User: The target is ferredoxin from Rhodymeniophycidae: MPKYQVTLIMPNSTATIECPDRDYILDIAEDSGIDLPYSCRVGGCYKCIGRIKDGSVNQQDQTILENKHLADNWVLTCAAYPKSNCTIITHQEDEFLN
The starting nanobody, numbered sequentially, is: DVQLVESGGGLVQPGGSLRLSCAYSGSLSGSYHMDWYRQAPGKERELVAGIKYIKRRSADSTNYADSVKGRFTISRDSAKNTVYLQMNSLKPEDTAVYYCNAYVLVSLTWDDYWGQGTQVTVSS

In silico complex, binder last:
Amino acid sequence: MPKYQVTLIMPNSTATIECPDRDYILDIAEDSGIDLPYSCRVGGCYKCIGRIKDGSVNQQDQTILENKHLADNWVLTCAAYPKSNCTIITHQEDEFLN
Amino acid sequence: DVQLVESGGGLVQPGGSLRLSCAYSGSLSGSYHMDWYRQAPGKERELVAGIKYIKRRSADSTNYADSVKGRFTISRDSAKNTVYLQMNSLKPEDTAVYYCNAYVLVSLTWDDYWGQGTQVTVSS
Repeated sequence: MPKYQVTLIMPNSTATIECPDRDYILDIAEDSGIDLPYSCRVGGCYKCIGRIKDGSVNQQDQTILENKHLADNWVLTCAAYPKSNCTIITHQEDEFLN
Repeated sequence: DVQLVESGGGLVQPGGSLRLSCAYSGSLSGSYHMDWYRQAPGKERELVAGIKYIKRRSADSTNYADSVKGRFTISRDSAKNTVYLQMNSLKPEDTAVYYCNAYVLVSLTWDDYWGQGTQVTVSS
């Protein structure tokens, strides 16, 4: 099963998880003991939003990001599979909404 | 340590059915994937069906190779520590050794376990 290293840059720490390419980043982070923000878990709200700093994801299951947001590297971690090793800045809801 | 034992293989006529079982020993706490792979003579091992359990969602999710969709069904019975592959409408091209695979997150590391395989032969 292909898996990728996903580095999570959080407000007070940085961690790396191994996430299979068919698992959502939020789910594996939580199972690895890392608490990330969420509400819906289905890609229908902005609570879990992050920003991709490096690498790529598949977030075909998300429903609320527009093409301009995808082009600007916004990611809903509750509905994103990693497609490469990647680095994601988490806790970005306030940044997204401002 | 997790050990996997497949059973239920055999000889069946085209159009018939078989149910494969994968019994596992050890603990599958947390999130895990249980997959069935198959390998025909002279071919590479290929994914047939998978079932995953994500603890935070408390739900199973399944996936299938295109060649078996609508004919095969994967399921689990956690009380019996067993994953099943129900195979219906079997065809000669389904002939292969079928392997059970478990992929388990332990702390920050994924552990990979394989069974010994069970032969399925579809022939008249």

Expert: All structures and binding effects here are model predictions, with no experiment behind them.

User: How is binding affected by K52Y with S107T?

Expert: Very negatively, the model predicts. In CDR2, K52 forms a salt bridge with target D23 and a hydrogen bond to the backbone of target R22, while S107 in CDR3 only grazes target S32. The variant has no reliably placed complex. Losing the lysine's charge beside an acidic residue is the likelier cause, though the substitutions aren't separated. The starting design remains the baseline.

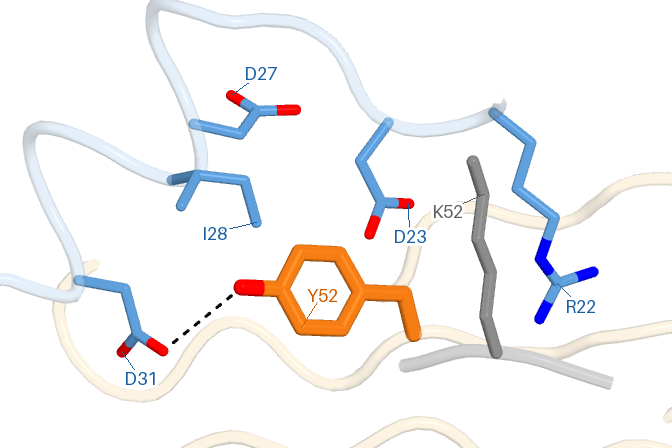
K52Y near target R22, D23 and D27, with the old side chain gray, the new one orange and target residues blue. Each close-up shows one of several predicted models, with close polar atoms joined by dashes; the text follows the consensus of the predictions, so the two can differ.

User: Is binding lost with R56V and L108V?

Expert: No, a gain is predicted. R56 in CDR2 leans on target E30 and hydrogen-bonds to its backbone. V56 instead nestles against D27 and E30 of that helix, and its own backbone bonds to target D31. In CDR3, position 108 goes from resting on target S32 to brushing it and E18. A compact residue at 56 may fit the helix more closely, despite the acidic surroundings. Both substitutions enter the baseline.

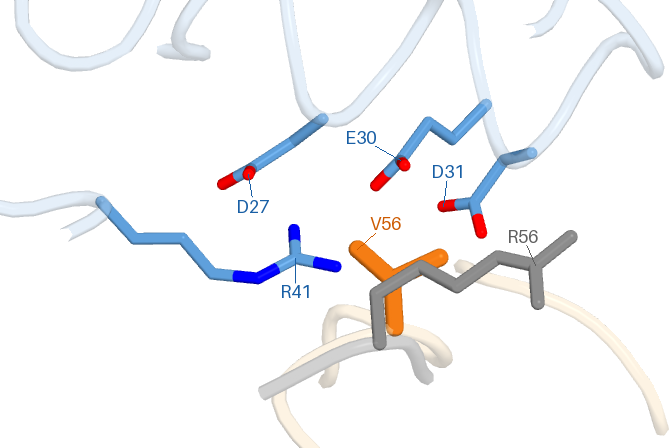
R56V beside target D27, E30 and D31.

User: Would S31G with Y103Q make this a weaker binder?

Expert: Not weaker, just about equivalent in the predictions. Glycine in CDR1 gives up S31's hydrogen bond to target D31. In CDR3, Q103 preserves the tyrosine's contact with target M1 and hydrogen bond to target K3. New backbone-mediated bonds to target M1, D31 and S32 elsewhere may offset the loss. The baseline stands.

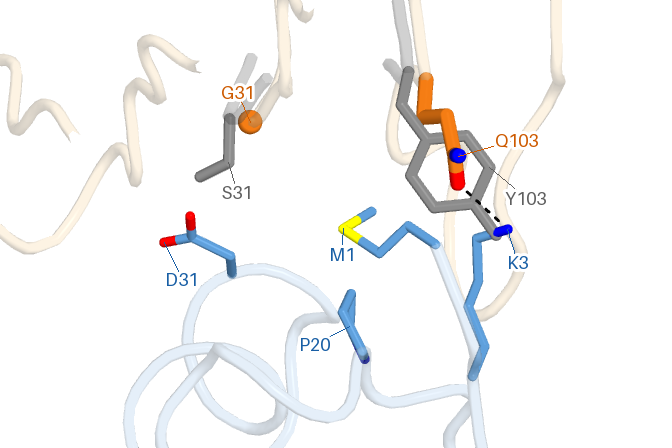
Y103Q and S31G with target M1, K3 and D31.

User: What do I54R and T109Y do to binding?

Expert: They lower predicted binding, so neither is kept. I54 in CDR2 sits against target D27, whereas arginine only skims target D23, D27 and D31, forming no salt bridge. Position 109 in CDR3 hardly reaches target E18 either way. Nearby acids apparently don't guarantee a new positive charge a partner.

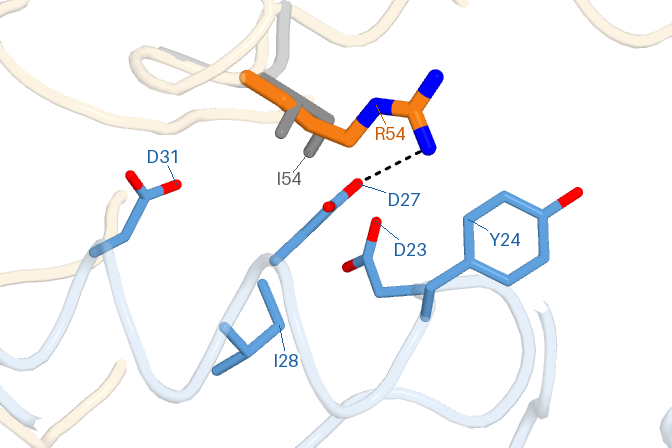
I54R near target D23, D27 and D31.

User: Does binding decline with Y103W and S107H?

Expert: No, it's predicted to hold, and the baseline is unchanged. W103 lies against target M1 and K3, replacing the tyrosine's hydrogen bond to K3 with surface contact. H107, like the serine, stays at the fringe of target D31 and S32. The larger rings seem tolerated without adding much.

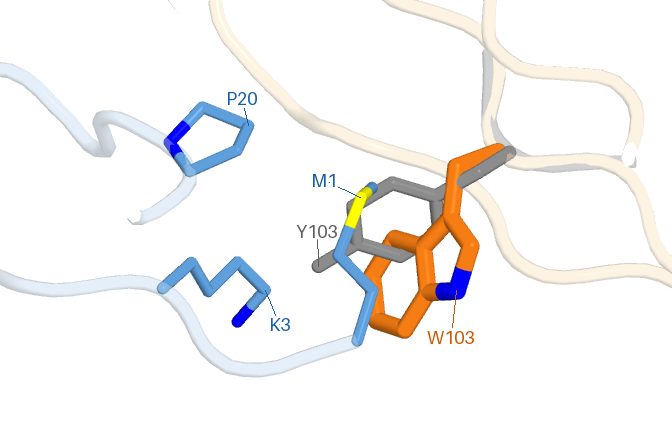
Y103W beside target M1 and K3.

User: Might G30S with Y32F weaken the binder?

Expert: It's predicted to be stronger, in fact. Neither CDR1 position touches the target consistently, before or after. Elsewhere, the backbone of binder K55 bonds to target D31, while binder T109 and the W110 backbone engage target E18. The effect may be indirect, perhaps through loop shape, since serine is less flexible than glycine. This variant becomes the baseline.

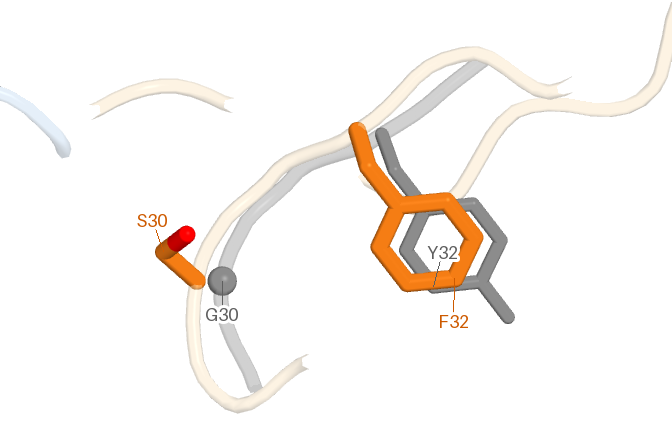
G30S and Y32F, with no target residue close enough to draw.

User: How does binding respond to K55R with Y103H?

Expert: It hardly does, by prediction. In CDR2, R55 swaps the lysine's backbone hydrogen bond to target D31 for a salt bridge. H103 keeps touching target M1 and adds a hydrogen bond to target K3. However, binder R57 comes near the like-charged target R41, and binder T109 slips off target E18, possibly cancelling the gains. Neither substitution is kept.

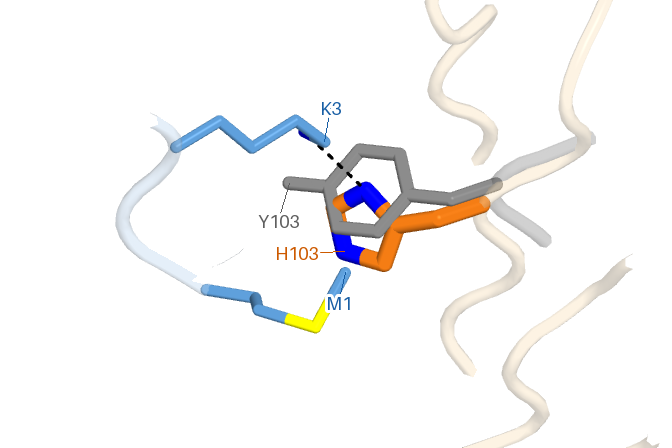
Y103H beside target M1 and K3.

User: Is any binding lost with I54V and T109Y?

Expert: Yes, predicted binding declines. V54 still meets target D27, but Y109 loses the threonine's close contact with target E18, and binder V56 loses its packing against target D31. Tyrosine may suit that strand poorly, or the shorter valine may support CDR2 less well. The baseline stays.

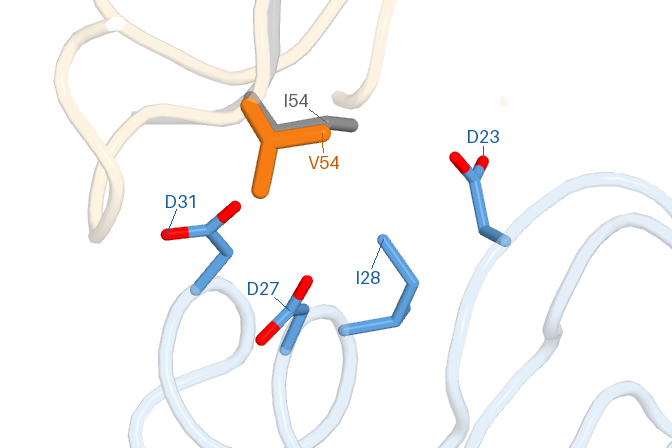
I54V near target D27, I28 and D31.

User: Do K55R and V56Y give a weaker binder?

Expert: Yes, the model expects a weaker one, so they're dropped. R55 again forms a salt bridge with target D31. Y56 touches target E30, D31 and R41 but lacks the valine's contact with target D27 and backbone bond to D31. Since K55R appeared earlier in a neutral variant, the bulky tyrosine is the likelier culprit.

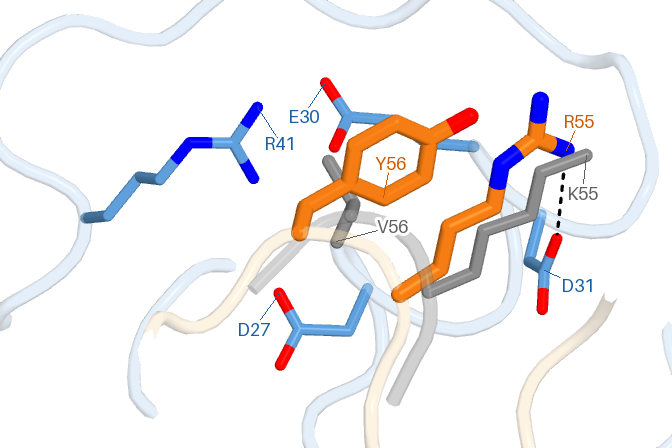
V56Y and K55R with target D27, E30, D31 and R41.

User: How is binding affected by Y103A with V104I?

Expert: Very positively, in the predictions. A103 largely gives up the tyrosine's contact with target M1, and its CDR3 neighbor at 104 has no lasting target contact in either form. Meanwhile, framework Y37 bonds to the backbone of target M1, and binder D112 forms a salt bridge with target K3, although binder T109 loses contact with target E18. Alanine may make room for the target's N-terminus, which the larger glutamine, tryptophan and histidine would not, but isoleucine could also contribute. Both join the baseline.

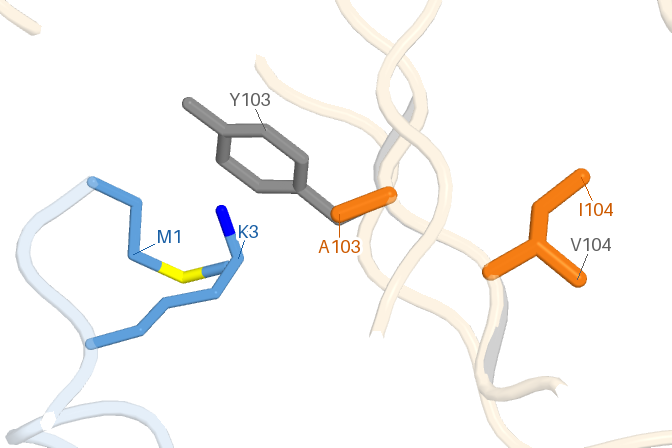
Y103A and V104I near target M1 and K3.

User: Does going back with V56R and V108L cost binding?

Expert: Yes, it's predicted to drop, so the valines stay. R56 retains the contact with target E30 and backbone bond to target D31 but stops packing against D27 and D31. V108 now sits against target I17 and pairs backbone to backbone with target E18. Leucine keeps the pairing but loses that hydrophobic contact. Short, branched side chains seem to fit this pair of sites better.

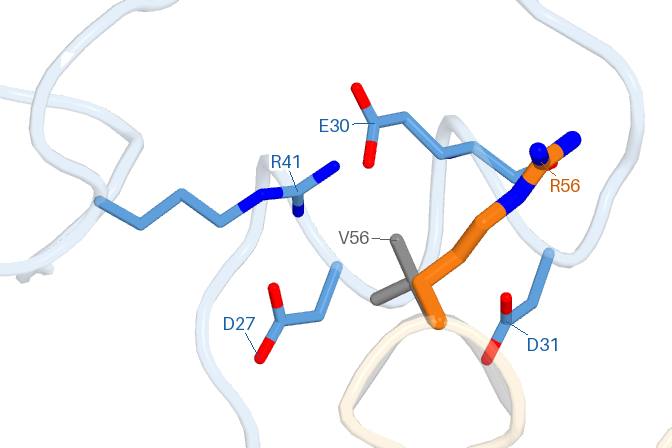
V56R beside target D27, E30 and D31.

User: I wonder whether V56N with L105Y weakens binding.

Expert: Yes, greatly, according to the model. N56 trades the valine's broad fit on the helix for a hydrogen bond to target E30. In CDR3, Y105 keeps the leucine's contact with target D31 and adds a hydrogen bond to target S32. But binder K55, S107 and V108 lose their holds on target D31, S32 and I17, respectively. The new polar bonds seem a poor exchange for a close fit, and the baseline stands.

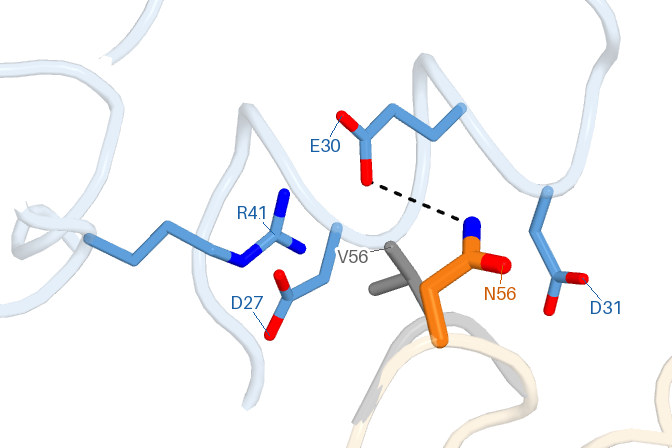
V56N beside target D27, E30 and D31.

User: What happens to binding with V56Y and V108L?

Expert: It falls sharply in the predictions, and neither is kept. Y56 touches target E30 and D31 but loses target D27, and the backbones of binder 55 and 56 no longer bond to D31. L108 again misses target I17. This differs from the V56R and V108L variant only at 56, so tyrosine appears less suitable there than arginine, perhaps because its rigid ring displaces the loop.

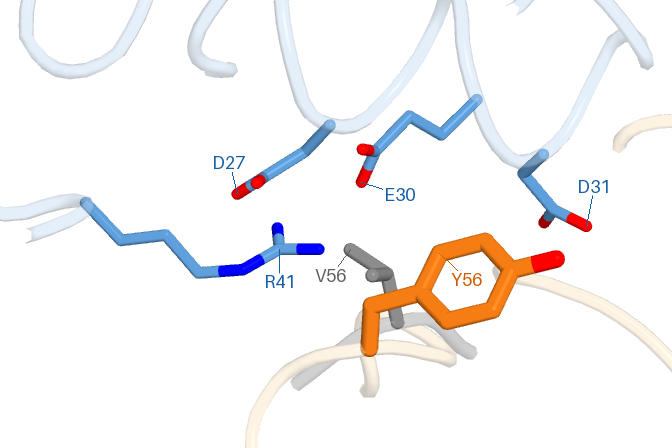
V56Y beside target D27, E30 and D31.

User: Is binding lost with I54V and L105A?

Expert: Yes, a decline is predicted. V54 now only brushes target D27, and A105 scarcely reaches target D31, where leucine lay snugly. Binder Y37 loses its bond to target M1, as do the binder K55 and V56 backbones to target D31. Trimming both side chains plausibly loosens the grip on the helix. The baseline is unchanged.

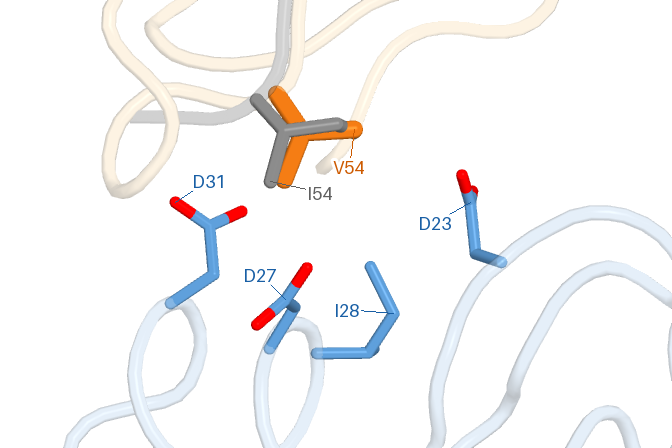
I54V near target D23, D27 and I28.

User: Would I54V with L105V be a weaker binder?

Expert: Yes, much weaker by prediction, so it isn't adopted. V54 holds its contact with target D27, but V105 falls short of target D31, and the same hydrogen bonds to target M1 and D31 vanish. Leucine's reach seems useful, though the contacts don't explain why valine fares worse than alanine at 105.

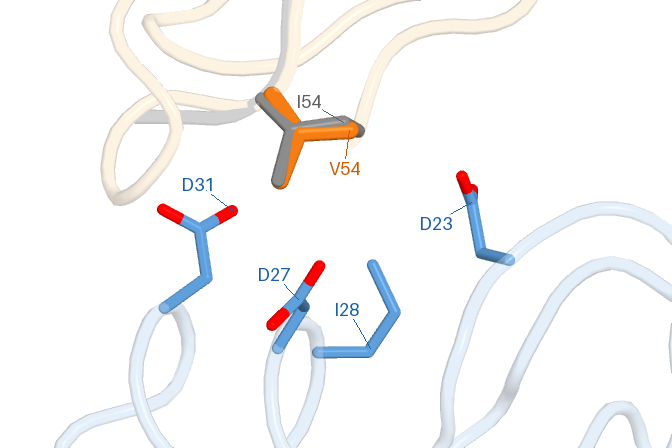
I54V with target D27, I28 and D31.

User: How do S31R and S107A affect binding?

Expert: Very negatively, the model suggests. R31 replaces the serine's hydrogen bond to target D31 with salt bridges to target D23 and D31, and also touches target I28. A107 loses the backbone bond that S107 now makes to target S32. Binder I54 and V56 both come away from target D27, so the long arginine may crowd CDR2 off the helix. The baseline stays.

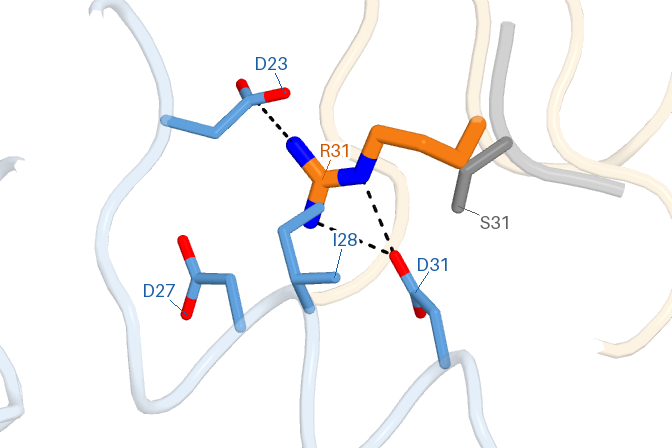
S31R among target D23, D27, I28 and D31.

User: Is binding lost with D35Y and K55S?

Expert: Yes, a large loss is predicted, and both are dropped. D35 in CDR1 forms a salt bridge with target R22, which uncharged tyrosine cannot replace by leaning on target M1. S55 loses the lysine's backbone bond to target D31. The broken charge pair probably matters, but either substitution could contribute.

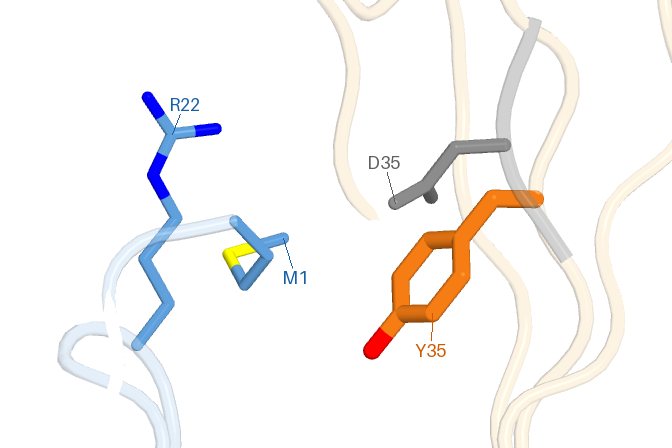
D35Y near target M1 and R22.

User: Which design comes out best?

Expert: The one carrying G30S, Y32F, R56V, Y103A, V104I and L108V, with a confidently modelled interface and far better predicted binding than the start: DVQLVESGGGLVQPGGSLRLSCAYSGSLSSSFHMDWYRQAPGKERELVAGIKYIKVRSADSTNYADSVKGRFTISRDSAKNTVYLQMNSLKPEDTAVYYCNAAILVSVTWDDYWGQGTQVTVSS

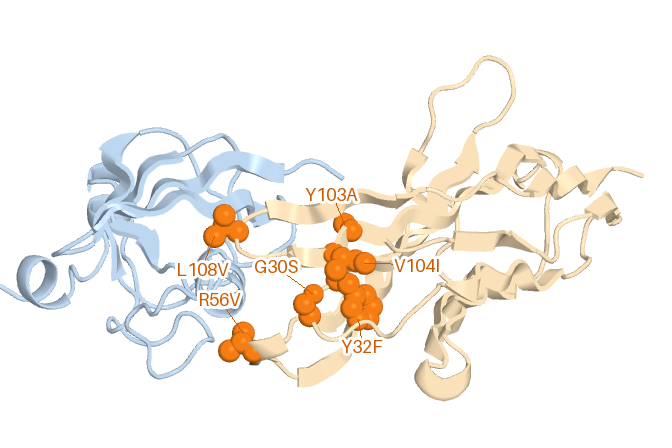
The final complex, target pale blue and binder pale orange, with side chains that differ from the start as orange spheres.

User: What does this target want from a binder?

Expert: The predictions favor complementary charges at specific sites: binder D35 for target R22, K52 for D23, R57 for D27 and D112 for K3. Along the target's acidic helix, they favor close aliphatic packing from binder I54, V56 and L105, with hydrogen bonds to target D31 from binder S31 and the backbones of 55 and 56. On the target's strand, binder V108 meets I17 and pairs with E18, while binder W110, never varied, covers target K3, E18, P20 and I28. They also favor a small residue at binder 103 alongside I104, with framework Y37 reaching target M1, and the S30 and F32 pair away from the interface.

The predictions disfavor tyrosine at binder 35 or 52, shortening 54 or 105, bulky or polar residues at 56, and arginine at 31 or 54, however inviting the nearby acids look. Because substitutions come in pairs, most of these single-position preferences remain inferences.